# A nanobody interface with DNA distortion polypeptide 3

The target is DNA distortion polypeptide 3, a modulator of plasmid transfer from Enterobacterales, and the binder is a nanobody (VHH). All structures and outcomes are computed rather than measured, with each change in binding reflecting how a model rates the predicted interface.

Target sequence: MKYLVKEFINEKYTKAVNILKDNLKEHYHVFYCVRLSEILFPASEYGTEQFFSDFEKINSISLPVLVFDLKEGVPVIVISLDDVSYCDVLDEMDIDFMKCDSLAELLTSDKLDALFKD

Starting design: QVQLVESGGGSVQAGGSLRLSCAASGTTFRINSVGWFRQAPGKEREGVAALFASRGITYYADSVKGRFTVSLDNAKNTVYLQMNSLKPEDTALYYCAAVIRRPGGSRGSEGSLYWGQGTQVTVSA

Here is the predicted structure of the unmutated complex.
């Protein structure tokens, strides 16, 4: 066997993803462990030093939990259960961010309230 | 104007029970979700229970599962935390947080998060 399966997602994140999946309105979708470069692309001119610098920045950032609006095709909010630092690119792109110390905070969030099913 | 007021804290011997209340005043708006949190001296804040009312979904931390029950009385706009089989390690300042939705006006029925001031629970051996 040339490769081994590693523990991709821990129990805390599994519970968080399941809570979100079960309770978000249908057009929102939950992604786990997505690099920022999967959802953003530099606006600078391709082939320039600025372009590659901007790409390397967003390619170095992994988002823990991403809520994406499939209807509008835009990222909505990033949720972290760890001490991961806030990323300024999120604020620049009007992508909300929520650090969640417990799953109780996930259910008791004004940021998520409007995104949840009634 | 909206205030969350906790009550029901106090001292109890291990194995005993307490019922905490968290009442929303200054509003006719609906509580949509509630969380109970606790913090002991020198420790980080811990979320112990939550209720998302519209879908009837509850969450309990592993340390309190089977012992604590969260509930909501919509008529009184009051949240309860029933705490049974209390242990000394349950000693903490307990506070509630609630998302309260305003009727009409805003698209998406956006709620606002409010925090209570806390009520002390002390469990002696």
């Amino acid at each position: 066997m040339k490769y081994l399966v590693k523990e991709f997602i821990n129990e805390k994140y599994t519970k968080a993803v399941n809570i979100l999946k079960d309770n978000l309105k249908e057009h929102y979708h939950v992604f786990y462990c997505v690099r920022l470069s999967e959802i953003l692309f530099p606006a600078s001119e391709y082939g320039t030093e600025q372009f590659f610098s901007d790409f390397e920045k967003i390619n170095s950032i992994s988002l823990p939990v991403l809520v994406f609006d499939l209807k509008e095709g835009v990222p909505v909010i990033v949720i972290s259960l760890d001490d991961v630092s806030y990323c300024d690119v999120l604020d620049e792109m009007d992508i909300d961010f929520m650090k969640c110390d417990s799953l109780a905070e996930l259910l008791t969030s004004d940021k998520l309230d409007a995104l949840f099913k009634d | 104007q909206v205030q969350l007021v906790e009550s029901g804290g106090g001292s109890v011997q291990a194995g005993g029970s307490l019922r905490l209340s968290c009442a929303a005043s200054g509003t006719t708006f609906r509580i949509n979700s509630v969380g109970w949190f606790r913090q002991a001296p020198g420790k980080e804040r811990e979320g112990v229970a939550a209720l998302f009312a519209s879908r009837g979904i509850t969450y309990y931390a592993d340390s309190v599962k089977g012992r604590f029950t969260v509930s909501l009385d919509n008529a009184k706009n009051t949240v309860y935390l029933q705490m049974n089989s209390l242990k000394p390690e349950d000693t903490a300042l307990y506070y509630c947080a609630a998302v309260i939705r305003r009727p009409g006006g805003s698209r998406g029925s956006e709620g606002s998060l409010y925090w209570g001031q806390g009520t002390q629970v002390t469990v002696s051996a």

Numbering runs sequentially along each chain, not by an antibody scheme. The starting design sits against the target's C-terminal region. Its Phe37, Ala50 and Tyr59 cover a helical surface formed by target Leu103, Ala104, Glu105 and Leu107. CDR1 and CDR3 converge on target Asp113, while CDR2 reaches target Asn23 and the Phe116–Asp118 tail. Framework Arg45 and Asp62 form salt bridges with target Glu105 and Lys15, respectively.

Each mutant is made from, and compared with, the working design, meaning the best so far. Edits always name binder residues.

## Contacts across the three loops

Arg55His changes a CDR2 residue that hydrogen-bonds to target Asn23 and the Asp22 backbone, and lies against the like-charged Lys117. The mutant comes out far behind in the prediction. The model cannot place it reliably, so its contacts are unknown. Histidine may be too short and rigid to maintain those hydrogen bonds.

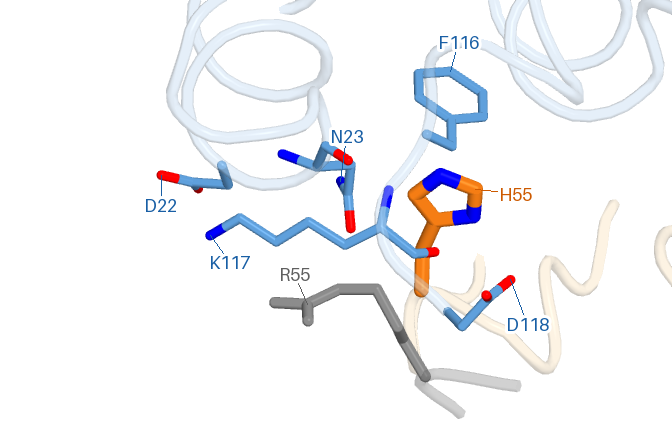
Arg55His overlaid on the starting pose near target Asp22, Asn23 and Lys117, with the old side chain gray, the new one orange and target residues blue. Here and below, any dashes link polar atoms that lie close in one sampled model; the text counts only contacts that most of the models share.

Asn32Leu replaces the CDR1 amide that hydrogen-bonds to target Asp113. The prediction puts this mutant well behind, with an uncertain binding mode. Leucine is similar in size but cannot donate a side-chain hydrogen bond, which probably leaves the carboxylate beside an unsuitable, greasy neighbor.

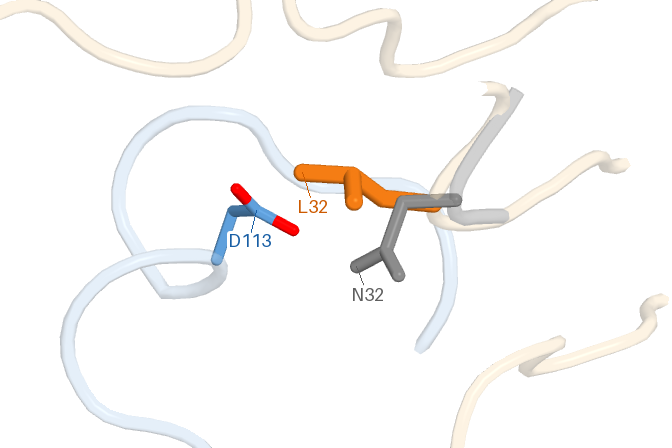
Asn32Leu overlaid on the starting pose beside target Asp113.

Tyr59Thr alters the CDR2 ring that rests on target Leu103 and Ala104. It trails by a wide margin, and no dependable complex emerges. Threonine is likely too small to cover this nonpolar patch.

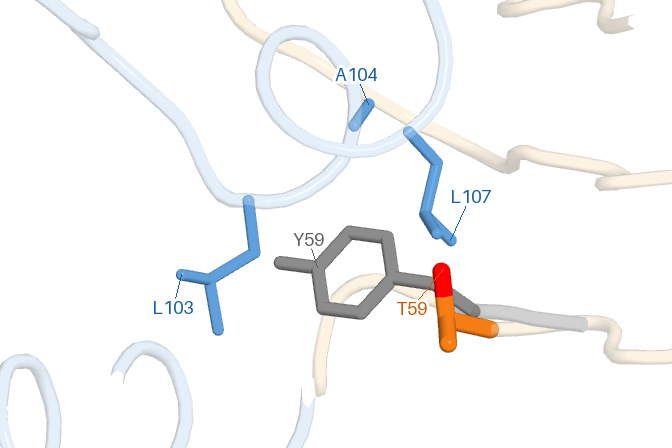
Tyr59Thr overlaid on the starting pose near target Leu103, Ala104 and Leu107.

Arg101Asn edits the CDR3 residue that forms salt bridges with target Asp113 and Asp118 and hydrogen-bonds to the Asp113 backbone. This mutant also falls far behind, without a settled position on the target. Asparagine presumably lacks both the charge and the reach to span these acids.

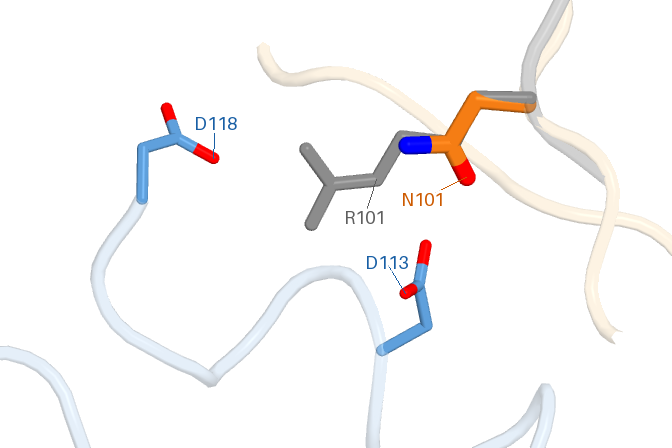
Arg101Asn overlaid on the starting pose with target Asp113 and Asp118.

## CDR2 around target Leu107 and Phe116

Phe52Arg replaces a CDR2 ring that lies against target Phe116. The mutant comes out ahead in the prediction and becomes the working design. Arg52 keeps the Phe116 contact, adds target Leu107, and hydrogen-bonds to Asn23 and the Lys117 backbone. Binder Arg55 trades its bonds with target Asp22 and Asn23 for one to the Asp118 backbone, and binder Tyr59 now reaches target Ile19. Arginine appears to suit this mixed site because its stem covers nonpolar surface while its tip finds polar partners.

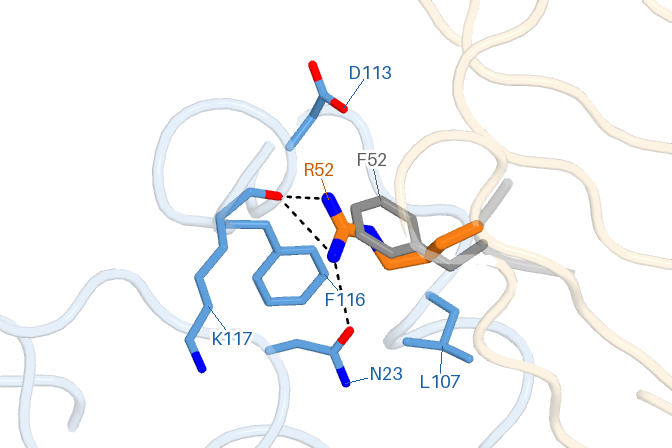
Phe52Arg among target Asn23, Leu107, Asp113, Phe116 and Lys117.

Val34Pro/Ala50Val/Arg52Lys changes a CDR1 residue that grazes target Thr108, the alanine facing target Ala104 and Leu107, and the newly placed arginine. The combination lands far behind and cannot be positioned with confidence. Proline could distort the backbone, valine could crowd the target helix, and lysine offers fewer hydrogen-bond donors, but these effects cannot be separated.

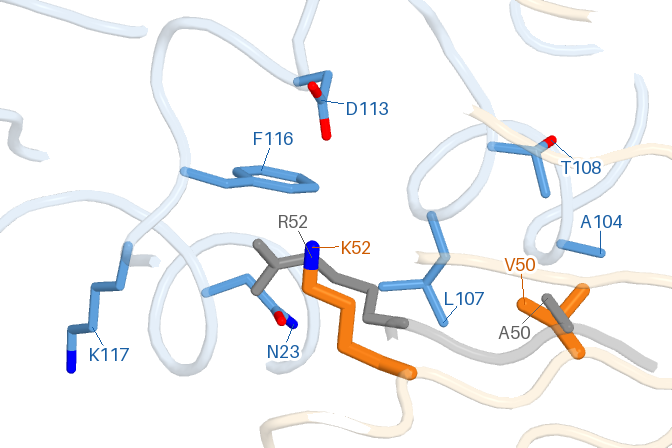
Arg52Lys and Ala50Val near target Asn23, Ala104, Leu107 and Phe116.

Ala50Tyr/Tyr59Asn/Ala98Ile edits the same alanine, the tyrosine over target Ile19, Leu103 and Ala104, and a CDR3 residue with no consistent target contact. The result is a large predicted setback, again with an unresolved binding mode. Crowding at position 50 and lost coverage at 59 are both plausible, though no edit can be singled out.

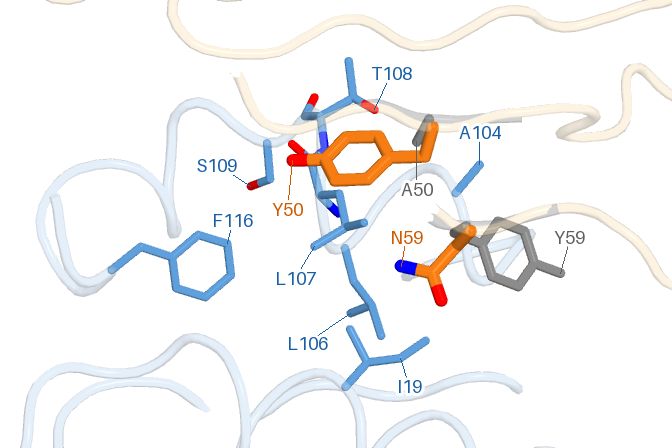
Tyr59Asn and Ala50Tyr overlaid on the earlier pose near target Ile19, Ala104 and Leu107.

## The CDR3 flanks and neighboring CDR2

Ala97His enlarges a residue at the base of CDR3 that only brushes target Thr108. It comes out far behind. His97 makes the same marginal contact, but binder Val99 loses target Thr108 and Asp113, and binder Arg101 loses its salt bridge to Asp118. The added bulk probably shifts the loop.

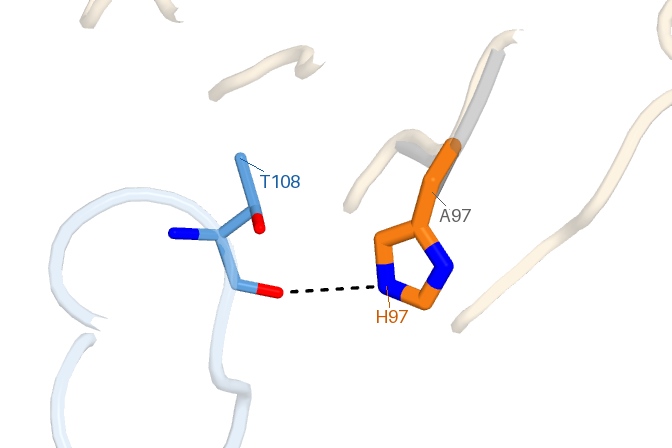
Ala97His beside target Thr108.

Leu113Lys changes the CDR3 leucine that leans on target Asp110. The mutant runs about level in the prediction, so leucine stays. Lys113 retains that contact, touches target Thr108 and hydrogen-bonds to its backbone, but forms no salt bridge with Asp110. The added contacts may merely offset the cost of confining a flexible, charged side chain.

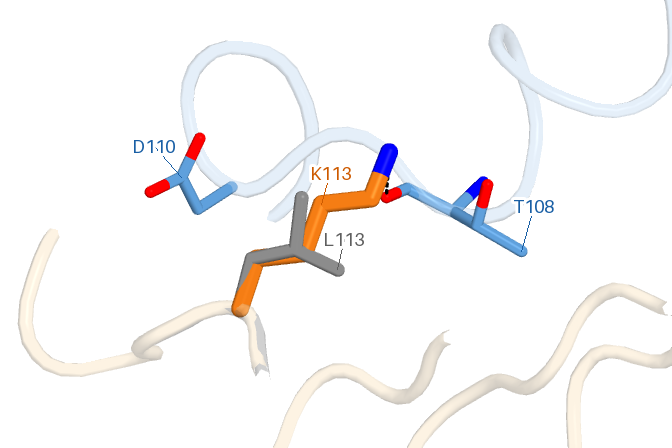
Leu113Lys with target Thr108 and Asp110.

Leu113Tyr puts a ring at the same position beside target Asp110. Here the prediction drops far behind the working design. Tyr113 rests on target Thr108 and leaves Asp110, suggesting that a rigid ring fits poorly, although this shift hardly explains so large a loss.

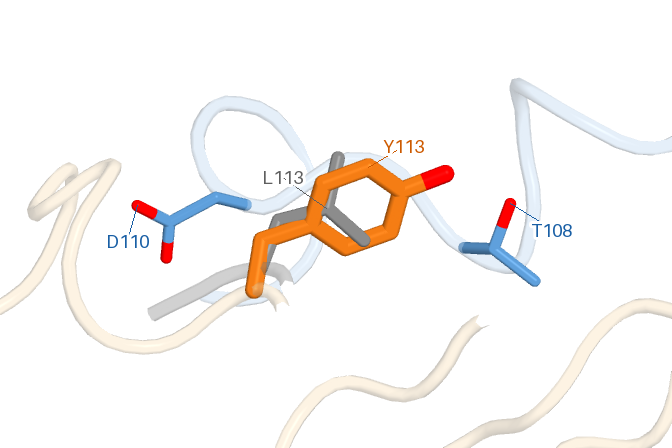
Leu113Tyr with target Thr108 and Asp110.

Arg52Met/Arg55Trp/Thr58Trp replaces the CDR2 arginines, which engage target Asn23, Leu107 and the tail, and a threonine at the edge of target Leu107. The mutant finishes far behind, with no trustworthy placement. Lost polar bonds, reduced positive charge and added bulk could each contribute.

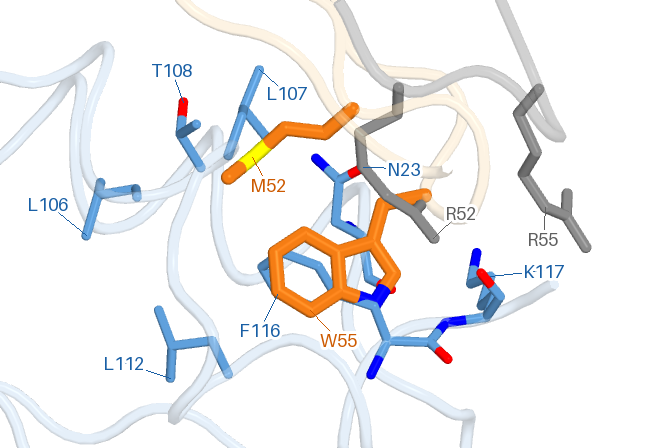
Arg52Met and Arg55Trp overlaid on the earlier pose near target Asn23, Leu107, Phe116 and Lys117.

Leu113Glu introduces an acid where leucine meets target Asp110. It comes out behind in the prediction. Glu113 keeps the contact and gains hydrogen bonds involving the backbones, but brings its negative charge close to Asp110. Repulsion likely outweighs the new bonds.

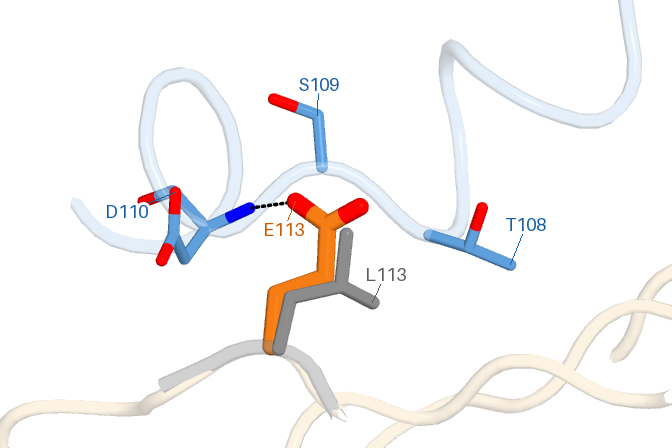
Leu113Glu near target Thr108, Ser109 and Asp110.

## The target's tail and the Leu103 patch

Val34Ala/Ser54Asn/Arg55Thr edits the valine skimming target Thr108, a serine lightly touching target Lys117 and Asp118, and the arginine that lies along both and bonds to the Asp118 backbone. The prediction places this mutant ahead, and all three edits carry into the working design.

Ala34 remains peripheral, Asn54 settles against target Asp118, and Thr55 contacts Lys117 and Asp118 without the like-charge pairing. Binder Arg52 exchanges its hydrogen bonds to target Asn23 and Lys117 for a salt bridge with Asp113, while binder Ile57 meets Asn23. Reduced repulsion and the repositioned Arg52 may both help, but no single edit can take the credit. Removing the charge is not sufficient in every setting: Arg55His fell behind in the starting design, where Arg55 still bonded to target Asp22 and Asn23.

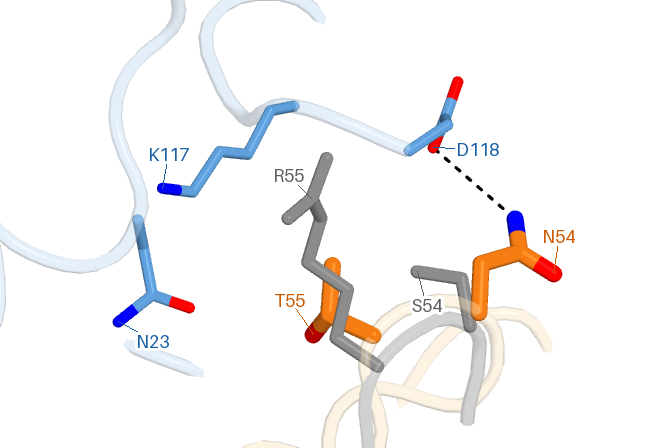
Arg55Thr and Ser54Asn near target Asn23, Lys117 and Asp118.

Tyr59Trp enlarges the ring covering target Ile19, Leu103 and Ala104. The mutant falls behind the working design. Trp59 touches the same residues, and binder Arg52 regains its bond to the target Lys117 backbone, so the contacts do not account for the loss. The larger ring may simply fit less well.

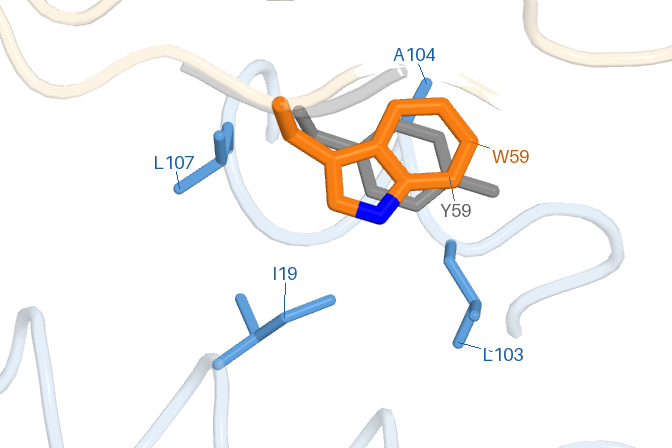
Tyr59Trp against target Ile19, Leu103, Ala104 and Leu107.

Tyr59Val/Val99Ser/Arg101Asn changes that tyrosine, the CDR3 valine against target Thr108 and Asp113, and the arginine bridging target Asp113 and Asp118. It comes out far behind. Val59 swaps target Ala104 for Leu107, Ser99 only grazes Asp110, and Asn101 hydrogen-bonds to Asp113 with no salt bridges. Binder Asn32, Gly47 and Ile57 also lose contacts, and small gains elsewhere do not compensate. The loss agrees with the earlier Tyr59Thr and Arg101Asn results, but cannot be divided among the edits.

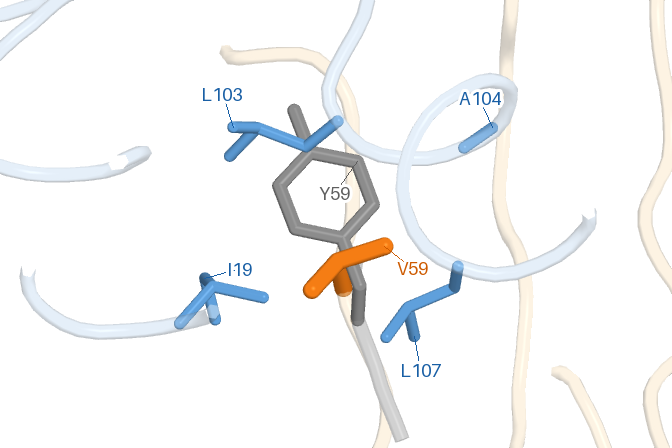
Tyr59Val near target Ile19, Leu103, Ala104 and Leu107.

## What the predictions favor

The best design overall is Val34Ala/Phe52Arg/Ser54Asn/Arg55Thr. It comes out far ahead of the start in the prediction, with a confidently modelled interface.

Final design: QVQLVESGGGSVQAGGSLRLSCAASGTTFRINSAGWFRQAPGKEREGVAALRANTGITYYADSVKGRFTVSLDNAKNTVYLQMNSLKPEDTALYYCAAVIRRPGGSRGSEGSLYWGQGTQVTVSA

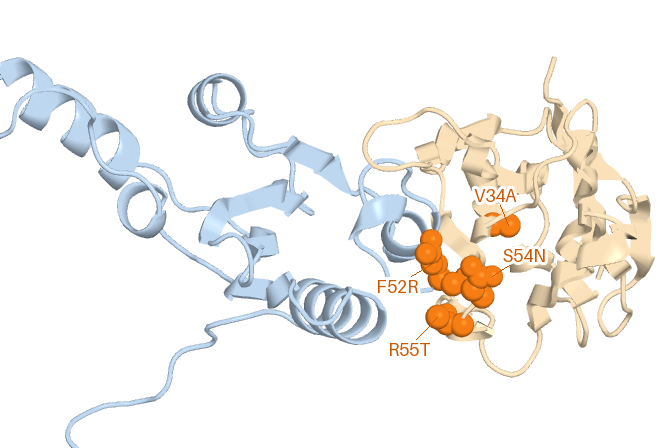
The final complex, with the target pale blue, the binder pale orange and the side chains that differ from the start as orange spheres.

The predictions favor a binder that surrounds target Asp113 and Asp118 with positive charge and hydrogen-bond donors. Arg52 and Arg101 each bridge both acids in the final model, and Asn32 bonds to Asp113. Arg52 also covers target Leu107 and Phe116. Neutral, polar Asn54 and Thr55 suit the tail, though they are supported only as part of a combined edit.

On the nonpolar face, Tyr59 is preferred over both smaller residues and tryptophan for covering target Ile19, Leu103 and Ala104. Ala50 and Val99 complete this surface, although neither is tested alone. Binder Phe37, Ser33, Gly47 and Asp62 hold target Ala104, Leu107, Ser102 and Lys15, respectively, and remain unedited.

The predictions argue against a nonpolar residue at binder position 32, giving up the arginine at 101, and adding bulk at 97 or possibly 50. At binder position 113, beside target Asp110, leucine and lysine fare about equally, while an acid or an aromatic ring is best avoided.